# Tuning a minibinder against a PAAR motif protein

The target is a PAAR motif protein from Cyanobacteriota.

Target sequence: MGKPAARKGDLVVTSCTHQVQGQPPAPAPPIVAPMPIPFQGKFEQKLSKKVKIGGKLVALKGSQGKTQAHPPIPPPGTSPIKFVKEPNKTAEITKGSSSVKIEGKPVARIGDPVKTCSELPPPHGTVTPGPGKPTKVFIGG

Starting binder sequence: MKIKGLLDIEFISDKPYYYVLKVDENTKLFAIIIEKKGKLPFTVFLVIATEVDGKIEISGISEKKLSKEDYKEFKKKAKKYYKKKLR

A model of the two together, with the target as the first chain:
Amino acid sequence: MGKPAARKGDLVVTSCTHQVQGQPPAPAPPIVAPMPIPFQGKFEQKLSKKVKIGGKLVALKGSQGKTQAHPPIPPPGTSPIKFVKEPNKTAEITKGSSSVKIEGKPVARIGDPVKTCSELPPPHGTVTPGPGKPTKVFIGG
Amino acid sequence: MKIKGLLDIEFISDKPYYYVLKVDENTKLFAIIIEKKGKLPFTVFLVIATEVDGKIEISGISEKKLSKEDYKEFKKKAKKYYKKKLR
Repeated sequence: MGKPAARKGDLVVTSCTHQVQGQPPAPAPPIVAPMPIPFQGKFEQKLSKKVKIGGKLVALKGSQGKTQAHPPIPPPGTSPIKFVKEPNKTAEITKGSSSVKIEGKPVARIGDPVKTCSELPPPHGTVTPGPGKPTKVFIGG
Repeated sequence: MKIKGLLDIEFISDKPYYYVLKVDENTKLFAIIIEKKGKLPFTVFLVIATEVDGKIEISGISEKKLSKEDYKEFKKKAKKYYKKKLR
């Protein structure tokens, strides 16, 4: 029915799609292809300023996390040149509870949808639990 | 039912006050009053929660700002109910 509250340090683990330019062996020209690029983000930004659950700030619709190590994996048989469009390496929770709001924003839960810098249409992943003890506080809606 | 499980929810404040009102057998309305030293308006959080077998489900949170006079009246009434519920 309800879902556990999402909090600081909860994660999104998914794969983005980005157009990546790669260099095949000479004399072939560079090619571009859509490539799967891993995204592992930890929600630490734009959290609640007022409410903690289990000692951790509550995540809301609009809470953000950044990934590290988001390199341009090249098309097979090529060496990497660049992302065609540089990714912003940021995830954002796009929906939360329909009935529970904090600071005017829906409270996010484990399982709520996330968008990333992927070039495909959202959603791109869901909120998953971070390390530590899970909360027993569920958010309805 | 122990209030400790419900205090796993923390409102960031210098001096928070927690008042619990029973709505029915399984549902409780929590009035969480945050009194900031020397500042108005006062913030009140109203939390609707159900507790069964150590699990807490929050079905609503309302945030309201009260005038000084409304806050004093609300606090007086809420303290009367809270005192009775903690026995």

Every structure and binding outcome described here comes from computation rather than measurement.

## I61M

I61 lies in the binder's fifth strand. The starting design has no reliable placement on the target, so its contacts are unknown. What happens when methionine takes this position?

Result: The mutant is predicted to bind better and becomes the working design. M61 forms backbone hydrogen bonds with target S99 and K101 and rests against V100 and I102. Its flexible, unbranched side chain may fit these hydrophobic residues while letting the backbones pair.

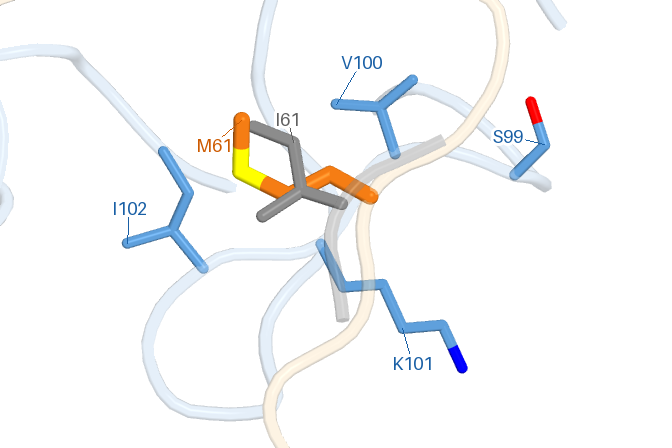
I61M beside target S99, V100, K101 and I102, with the old side chain gray, the new one orange and the target residues blue. Only one of the repeated predictions is pictured each time, with dashes for its possible hydrogen bonds; only those that persist from model to model count as bonds in the text.

## G60H+E63R

In the same strand, binder G60 grazes target S99 and V100, while binder E63 forms a salt bridge with target K50 and a hydrogen bond to the E103 backbone. How do histidine and arginine fare here?

Result: The pair underperforms in silico and is dropped. No dependable pose remains. Arginine could repel target K50, though the added bulk of histidine may also matter.

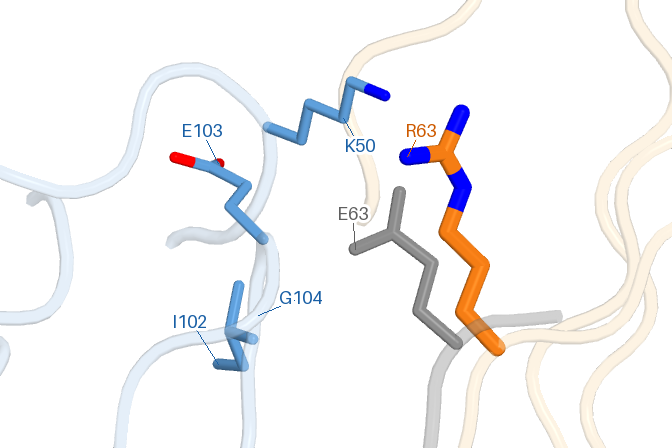
E63R with target K50, I102, E103 and G104.

## G60S+K77L

Binder G60 only brushes target S99 and V100, and K77, in the binder's helix, makes no lasting target contact. What follows from serine and leucine at these sites?

Result: This mutant is predicted to bind better, and both changes are kept. S60 makes the same light contact and L77 stays off the interface, so the contacts do not explain the gain.

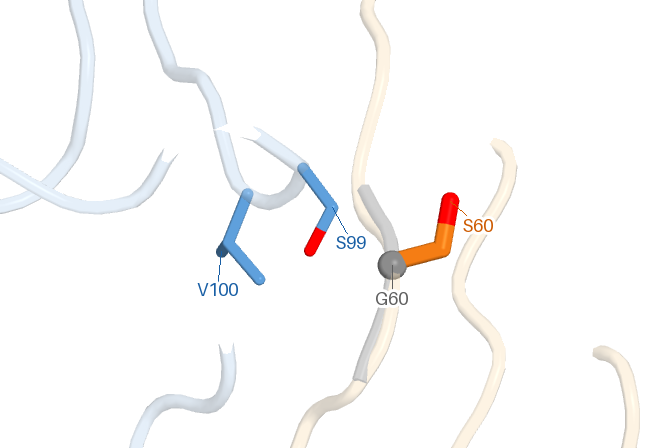
G60S next to target S99 and V100.

## S60G+M61I

Binder S60 skims target S99 and V100. Binder M61 pairs with the backbone of target S99 and K101 and leans on V100 and I102. What if both return to their starting identities?

Result: The mutant is predicted to bind far worse, so the working design stands. G60 still skims the surface and I61 still meets target V100 and I102, but the backbone bonds at position 61 disappear, a plausible cause of the drop.

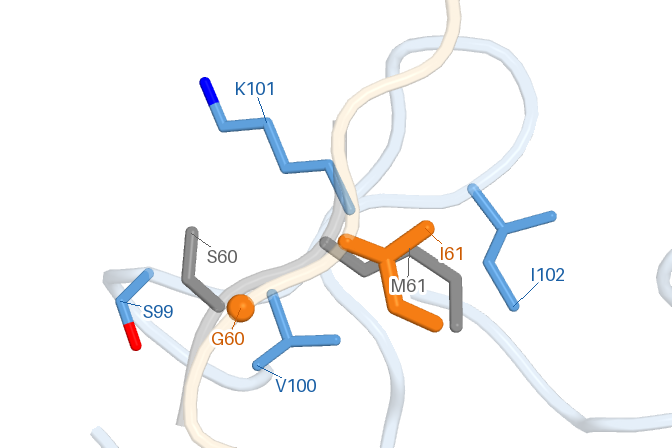
S60G+M61I with target S99, V100, K101 and I102.

## M61I

Binder M61 supplies both backbone pairing and hydrophobic contact along target S99 to I102. How does isoleucine behave when binder S60 stays in place?

Result: It underperforms by a wide margin in silico, and M61 stays. Again, contact with target V100 and I102 survives while the backbone bonds go. This change alone is enough for a large loss, perhaps because isoleucine branches next to the backbone and holds the chains apart.

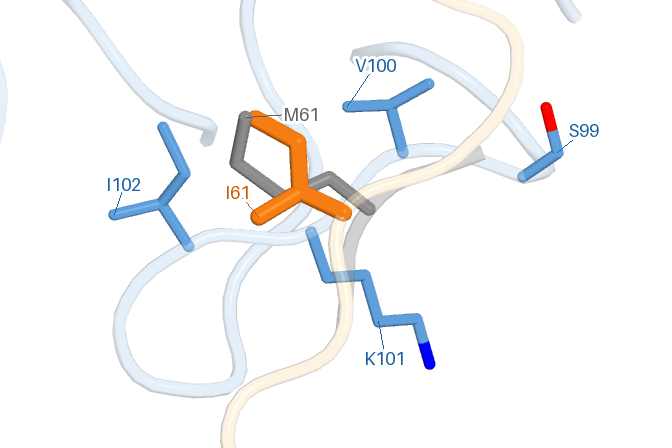
M61I against target S99, V100, K101 and I102.

## S60F+M61W

Binder S60 hardly meets the target, whereas M61 lies against target V100 and I102. What do two aromatic side chains do here?

Result: Predicted binding is far worse, and neither is kept. The binder has no clear placement. The rings may be too bulky for close backbone pairing, but their effects cannot be separated.

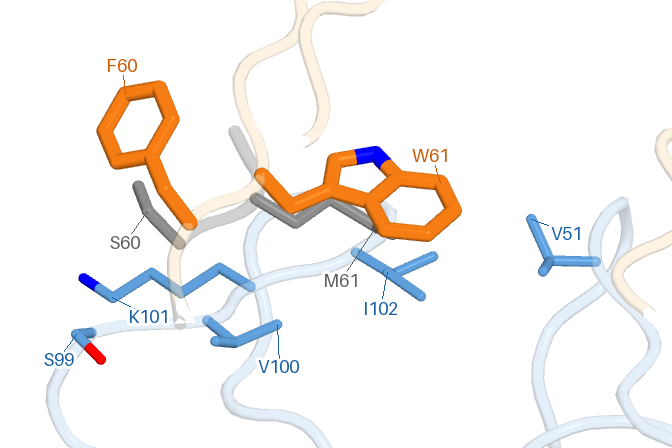
S60F+M61W among target V51, S99, V100, K101 and I102.

## I12L+E57D

I12, in a binder loop, shares a backbone hydrogen bond with target K50 and touches K50 and K52. Binder E57, in the fifth strand, contacts target M1 and F138 and hydrogen-bonds to the G2 backbone. How do two conservative changes compare?

Result: The mutant underperforms the working design in silico and is set aside. L12 preserves its contacts. D57 keeps target M1 and G2 but loses F138, suggesting that the shorter side chain lacks reach, although the leucine could contribute too.

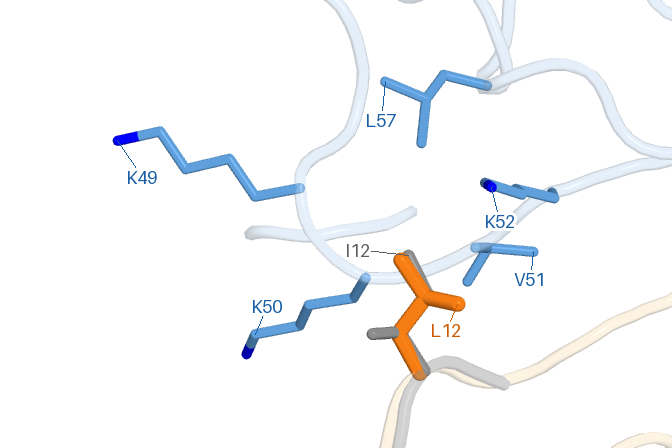
I12L near target K49, K50, V51 and K52.

## E10I+S62Q

E10, in the binder's first strand, pairs with the backbone of target K52 and lies against that residue. Binder S62, in the fifth strand, just reaches target K101. What is the effect of isoleucine and glutamine?

Result: Together they are predicted to bind far worse and are discarded. With no trustworthy pose, the cause is uncertain. One possibility is the loss of negative charge beside a lysine-rich stretch of the target.

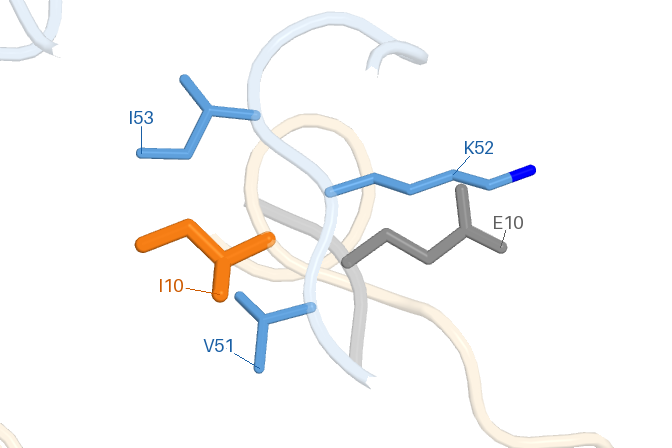
E10I alongside target V51, K52 and I53.

## I12D+I56L

Binder I12 bonds to the backbone of target K50 and contacts K50 and K52. Binder I56, in the fifth strand, pairs with the backbone of target K136 and F138. What happens with aspartate and leucine in their places?

Result: This mutant underperforms heavily in silico, leaving the working design unchanged. It adopts no reliable pose. Leucine favors strands less than isoleucine does, and aspartate removes hydrophobic surface, so either might be responsible.

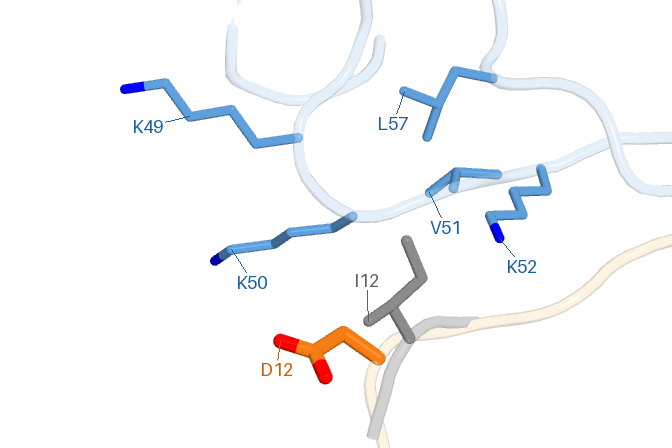
I12D with target K49, K50, V51 and K52.

## K55V

K55, early in the binder's fifth strand, rests against target F138. How does valine do in this spot?

Result: The mutant is predicted to bind far worse, so K55 remains. The model can no longer place the binder with confidence. Lysine's long hydrocarbon stem can lie along an aromatic ring, and valine is probably too short to do the same, though the lost charge may also count.

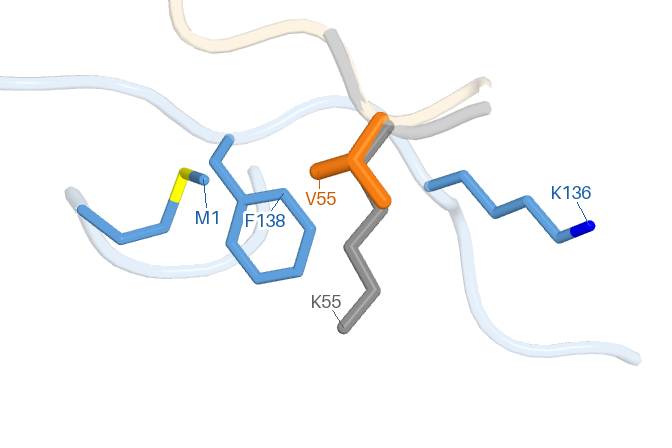
K55V laid onto the working design's pose, with target M1, K136 and F138.

## I58W+S59L

Midway along the fifth strand, binder I58 nestles against target V100, V137 and I139 and pairs with the backbone of F138 and G140. The backbone of binder S59 hydrogen-bonds to target S99. What comes of larger hydrophobic residues at both sites?

Result: They underperform sharply in silico and are not carried forward. No convincing pose emerges. Tryptophan may overfill the space between the target's aliphatic side chains, but leucine's share is unknown.

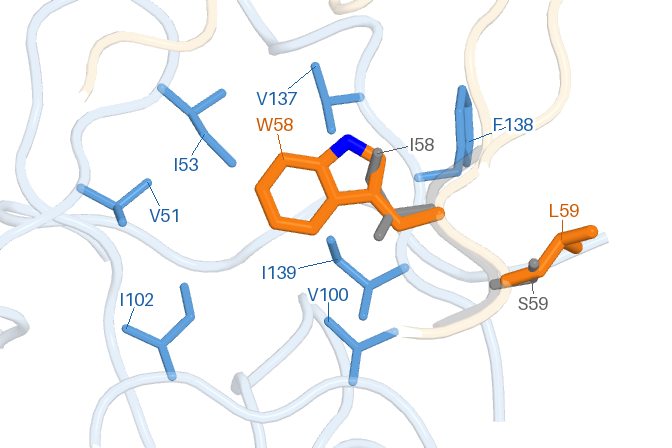
I58W+S59L amid target V100, V137, F138 and I139.

## V44L+E57F

V44, in the binder's fourth strand, has no persistent target contact. Binder E57 touches target M1 and F138 and bonds to the G2 backbone. What do leucine and phenylalanine bring?

Result: The mutant outperforms the working design in silico and replaces it. L44 remains off the interface. F57 gives up the hydrogen bond but keeps target M1 and F138, whose nonpolar surfaces plausibly suit a ring better than a carboxylate. An indirect effect of L44 is also possible.

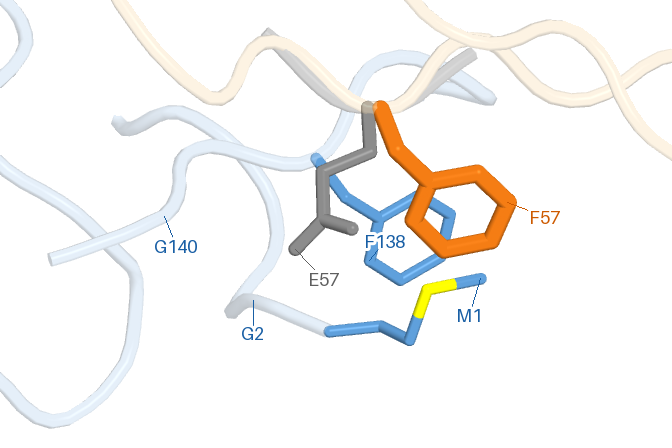
E57F with target M1, G2, F138 and G140.

## K4E+I9V

K4 sits in a binder loop without any regular target partner, and binder I9, in the first strand, touches target V137. How does a charge reversal combine with a smaller branched side chain?

Result: The combination is predicted to bind better, and both changes join the working design. V9 still touches target V137 and E4 finds no partner, so the contacts offer no explanation. A less positive binder might suit this lysine-rich site.

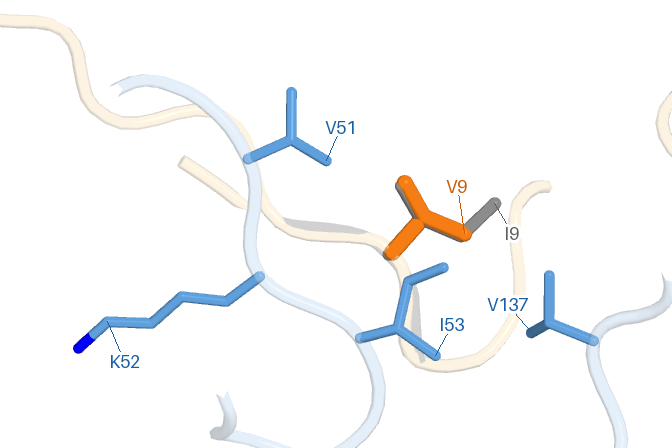
I9V near target V51, K52, I53 and V137.

## I12D

Binder I12 now lies against target K50 and shares a backbone hydrogen bond with it. What does aspartate do on its own?

Result: Predicted binding is about the same, and the working design keeps I12. D12 preserves both interactions, so a hydrophobic side chain seems unnecessary here. This casts suspicion on I56L in the earlier pair, although the surrounding design has since changed.

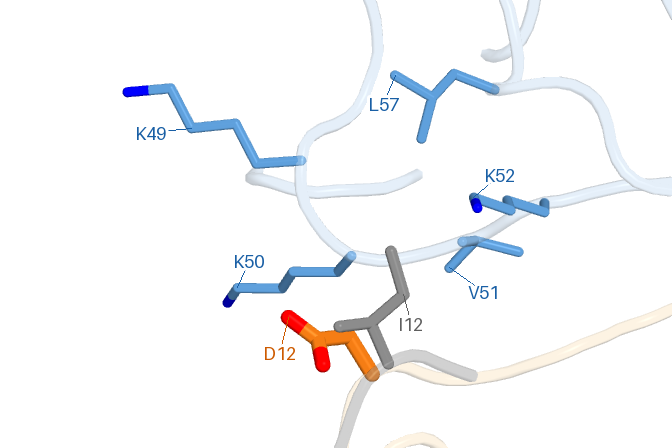
I12D beside target K49, K50, V51, K52 and L57.

## F45Y+I58M

F45, in the binder's fourth strand, presses against target K50 and I102. Binder I58 contacts target V100, V137 and I139. What happens with tyrosine and methionine?

Result: The mutant is predicted to bind worse and is left behind. Y45 only grazes target K50, I102 and E103. M58 retains its backbone bonds and its contacts with target V100 and I139, but loses V137. Looser packing at either position could account for the decline.

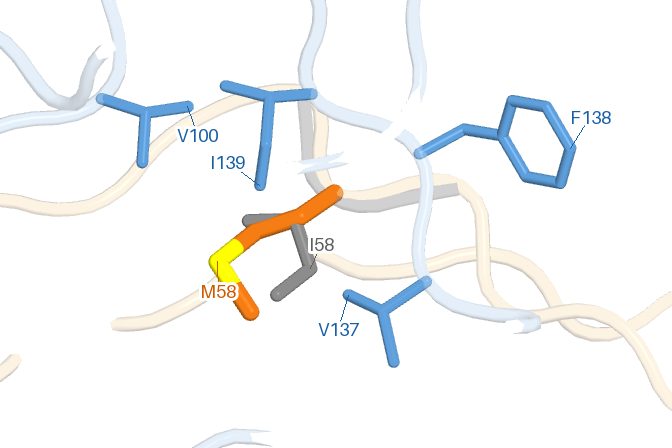
I58M with target V100, V137, F138 and I139.

## E63F

Binder E63 pairs its charge with target K50 and hydrogen-bonds to the E103 backbone. How does an aromatic ring compare?

Result: Phenylalanine underperforms in silico, so E63 is retained. F63 lies against target I102 and E103, and both polar interactions vanish. Elsewhere, binder L7 gains contact with target K136 and V137, binder D8 meets target I53, and binder I56 loses target V137. The extra packing apparently does not make up for what is lost.

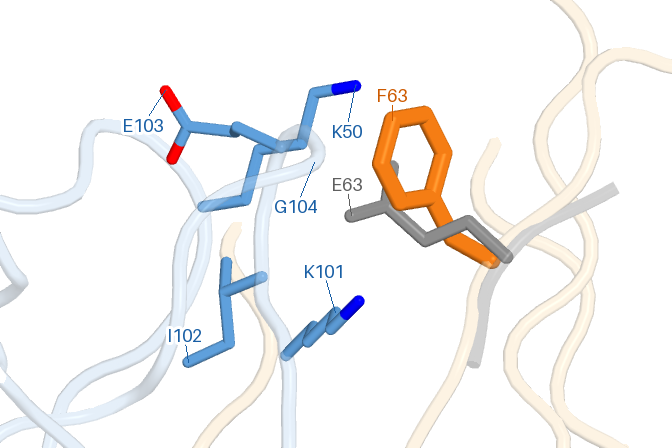
E63F among target K50, K101, I102, E103 and G104.

## E10Y+I56W

Binder E10 pairs with the backbone of target K52. Binder I56 does likewise with target K136 and F138 and also touches V137. What if both become aromatic?

Result: This pair is predicted to bind worse and is not adopted. The backbone bonds persist and Y10 gains packing against target K52, but W56 loses target V137. That loss, or the removal of a negative charge near the target's lysines, may be the reason.

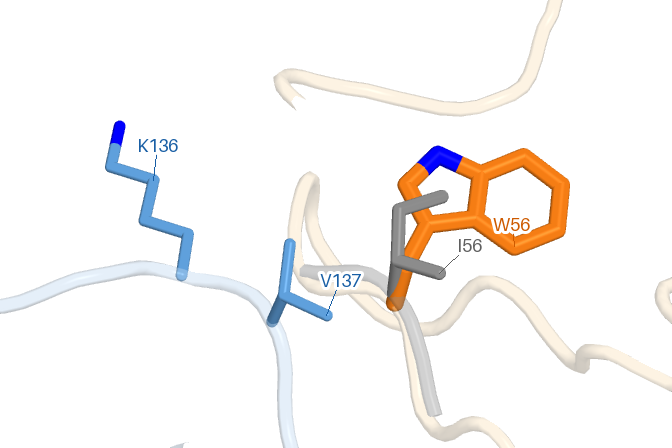
I56W next to target K136 and V137.

## F57E+E63S

Binder F57 rests on target M1 and F138, while binder E63 engages target K50 and the E103 backbone. Where do glutamate and serine leave the design?

Result: The mutant underperforms in silico, and the working design holds. E57 keeps both contacts and regains the bond to target G2. S63 still bonds to target E103, but the salt bridge is gone. Binder I34, F45 and M61 gain contact with target K50, V51 and K101, respectively, while binder I56 loses target V137. Losing the ring, the salt bridge or both probably outweighs these additions.

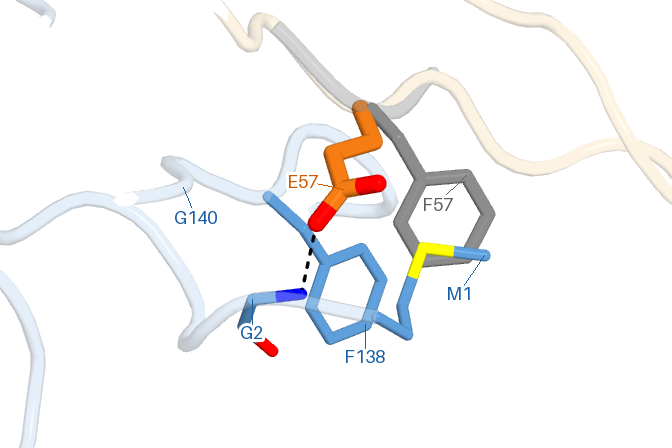
F57E with target M1, G2, F138 and G140.

## The final design and what this target wants

The best design overall carries K4E+I9V+V44L+E57F+G60S+I61M+K77L. It is predicted to bind far better than the start, with a confidently modelled interface.

Final binder sequence: MKIEGLLDVEFISDKPYYYVLKVDENTKLFAIIIEKKGKLPFTLFLVIATEVDGKIFISSMSEKKLSKEDYKEFKKLAKKYYKKKLR

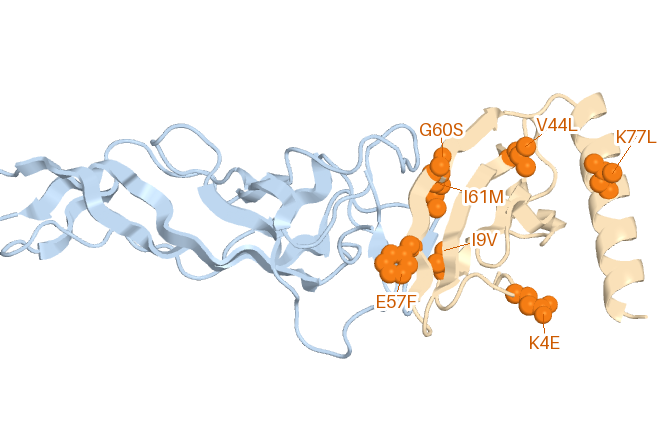
The whole final complex, with the target pale blue, the binder pale orange and the side chains that differ from the start as orange spheres.

The predictions favor a binder that pairs backbone to backbone with the target along two stretches. Binder D8, E10 and I12 pair with target G54, K52 and K50. In the fifth strand, binder I56 and I58 pair with target K136, F138 and G140, and binder M61 with target S99 and K101.

Around these bonds, the models favor closely fitted hydrophobic side chains. The clearest case is methionine at binder position 61, where isoleucine alone causes a large loss. Isoleucines at 56 and 58, together with binder V9, F11 and F45, cover the patch formed by target V51, V100, I102, V137 and I139. Beside target F138, the preferred binder residues are a long lysine at 55 and, on evidence from paired changes, phenylalanine at 57. Glutamate at 63 complements target K50, and glutamate at 10 may similarly suit target K52. Binder position 12 accepts either isoleucine or aspartate.

The predictions argue against valine at 55 and against giving up the negative charge at 63. Tryptophan at 56, 58 or 61 also looks unfavorable, although each appears only alongside another change. Overall, they favor side chains that preserve backbone pairing and the salt bridge over those that merely add bulk or contacts.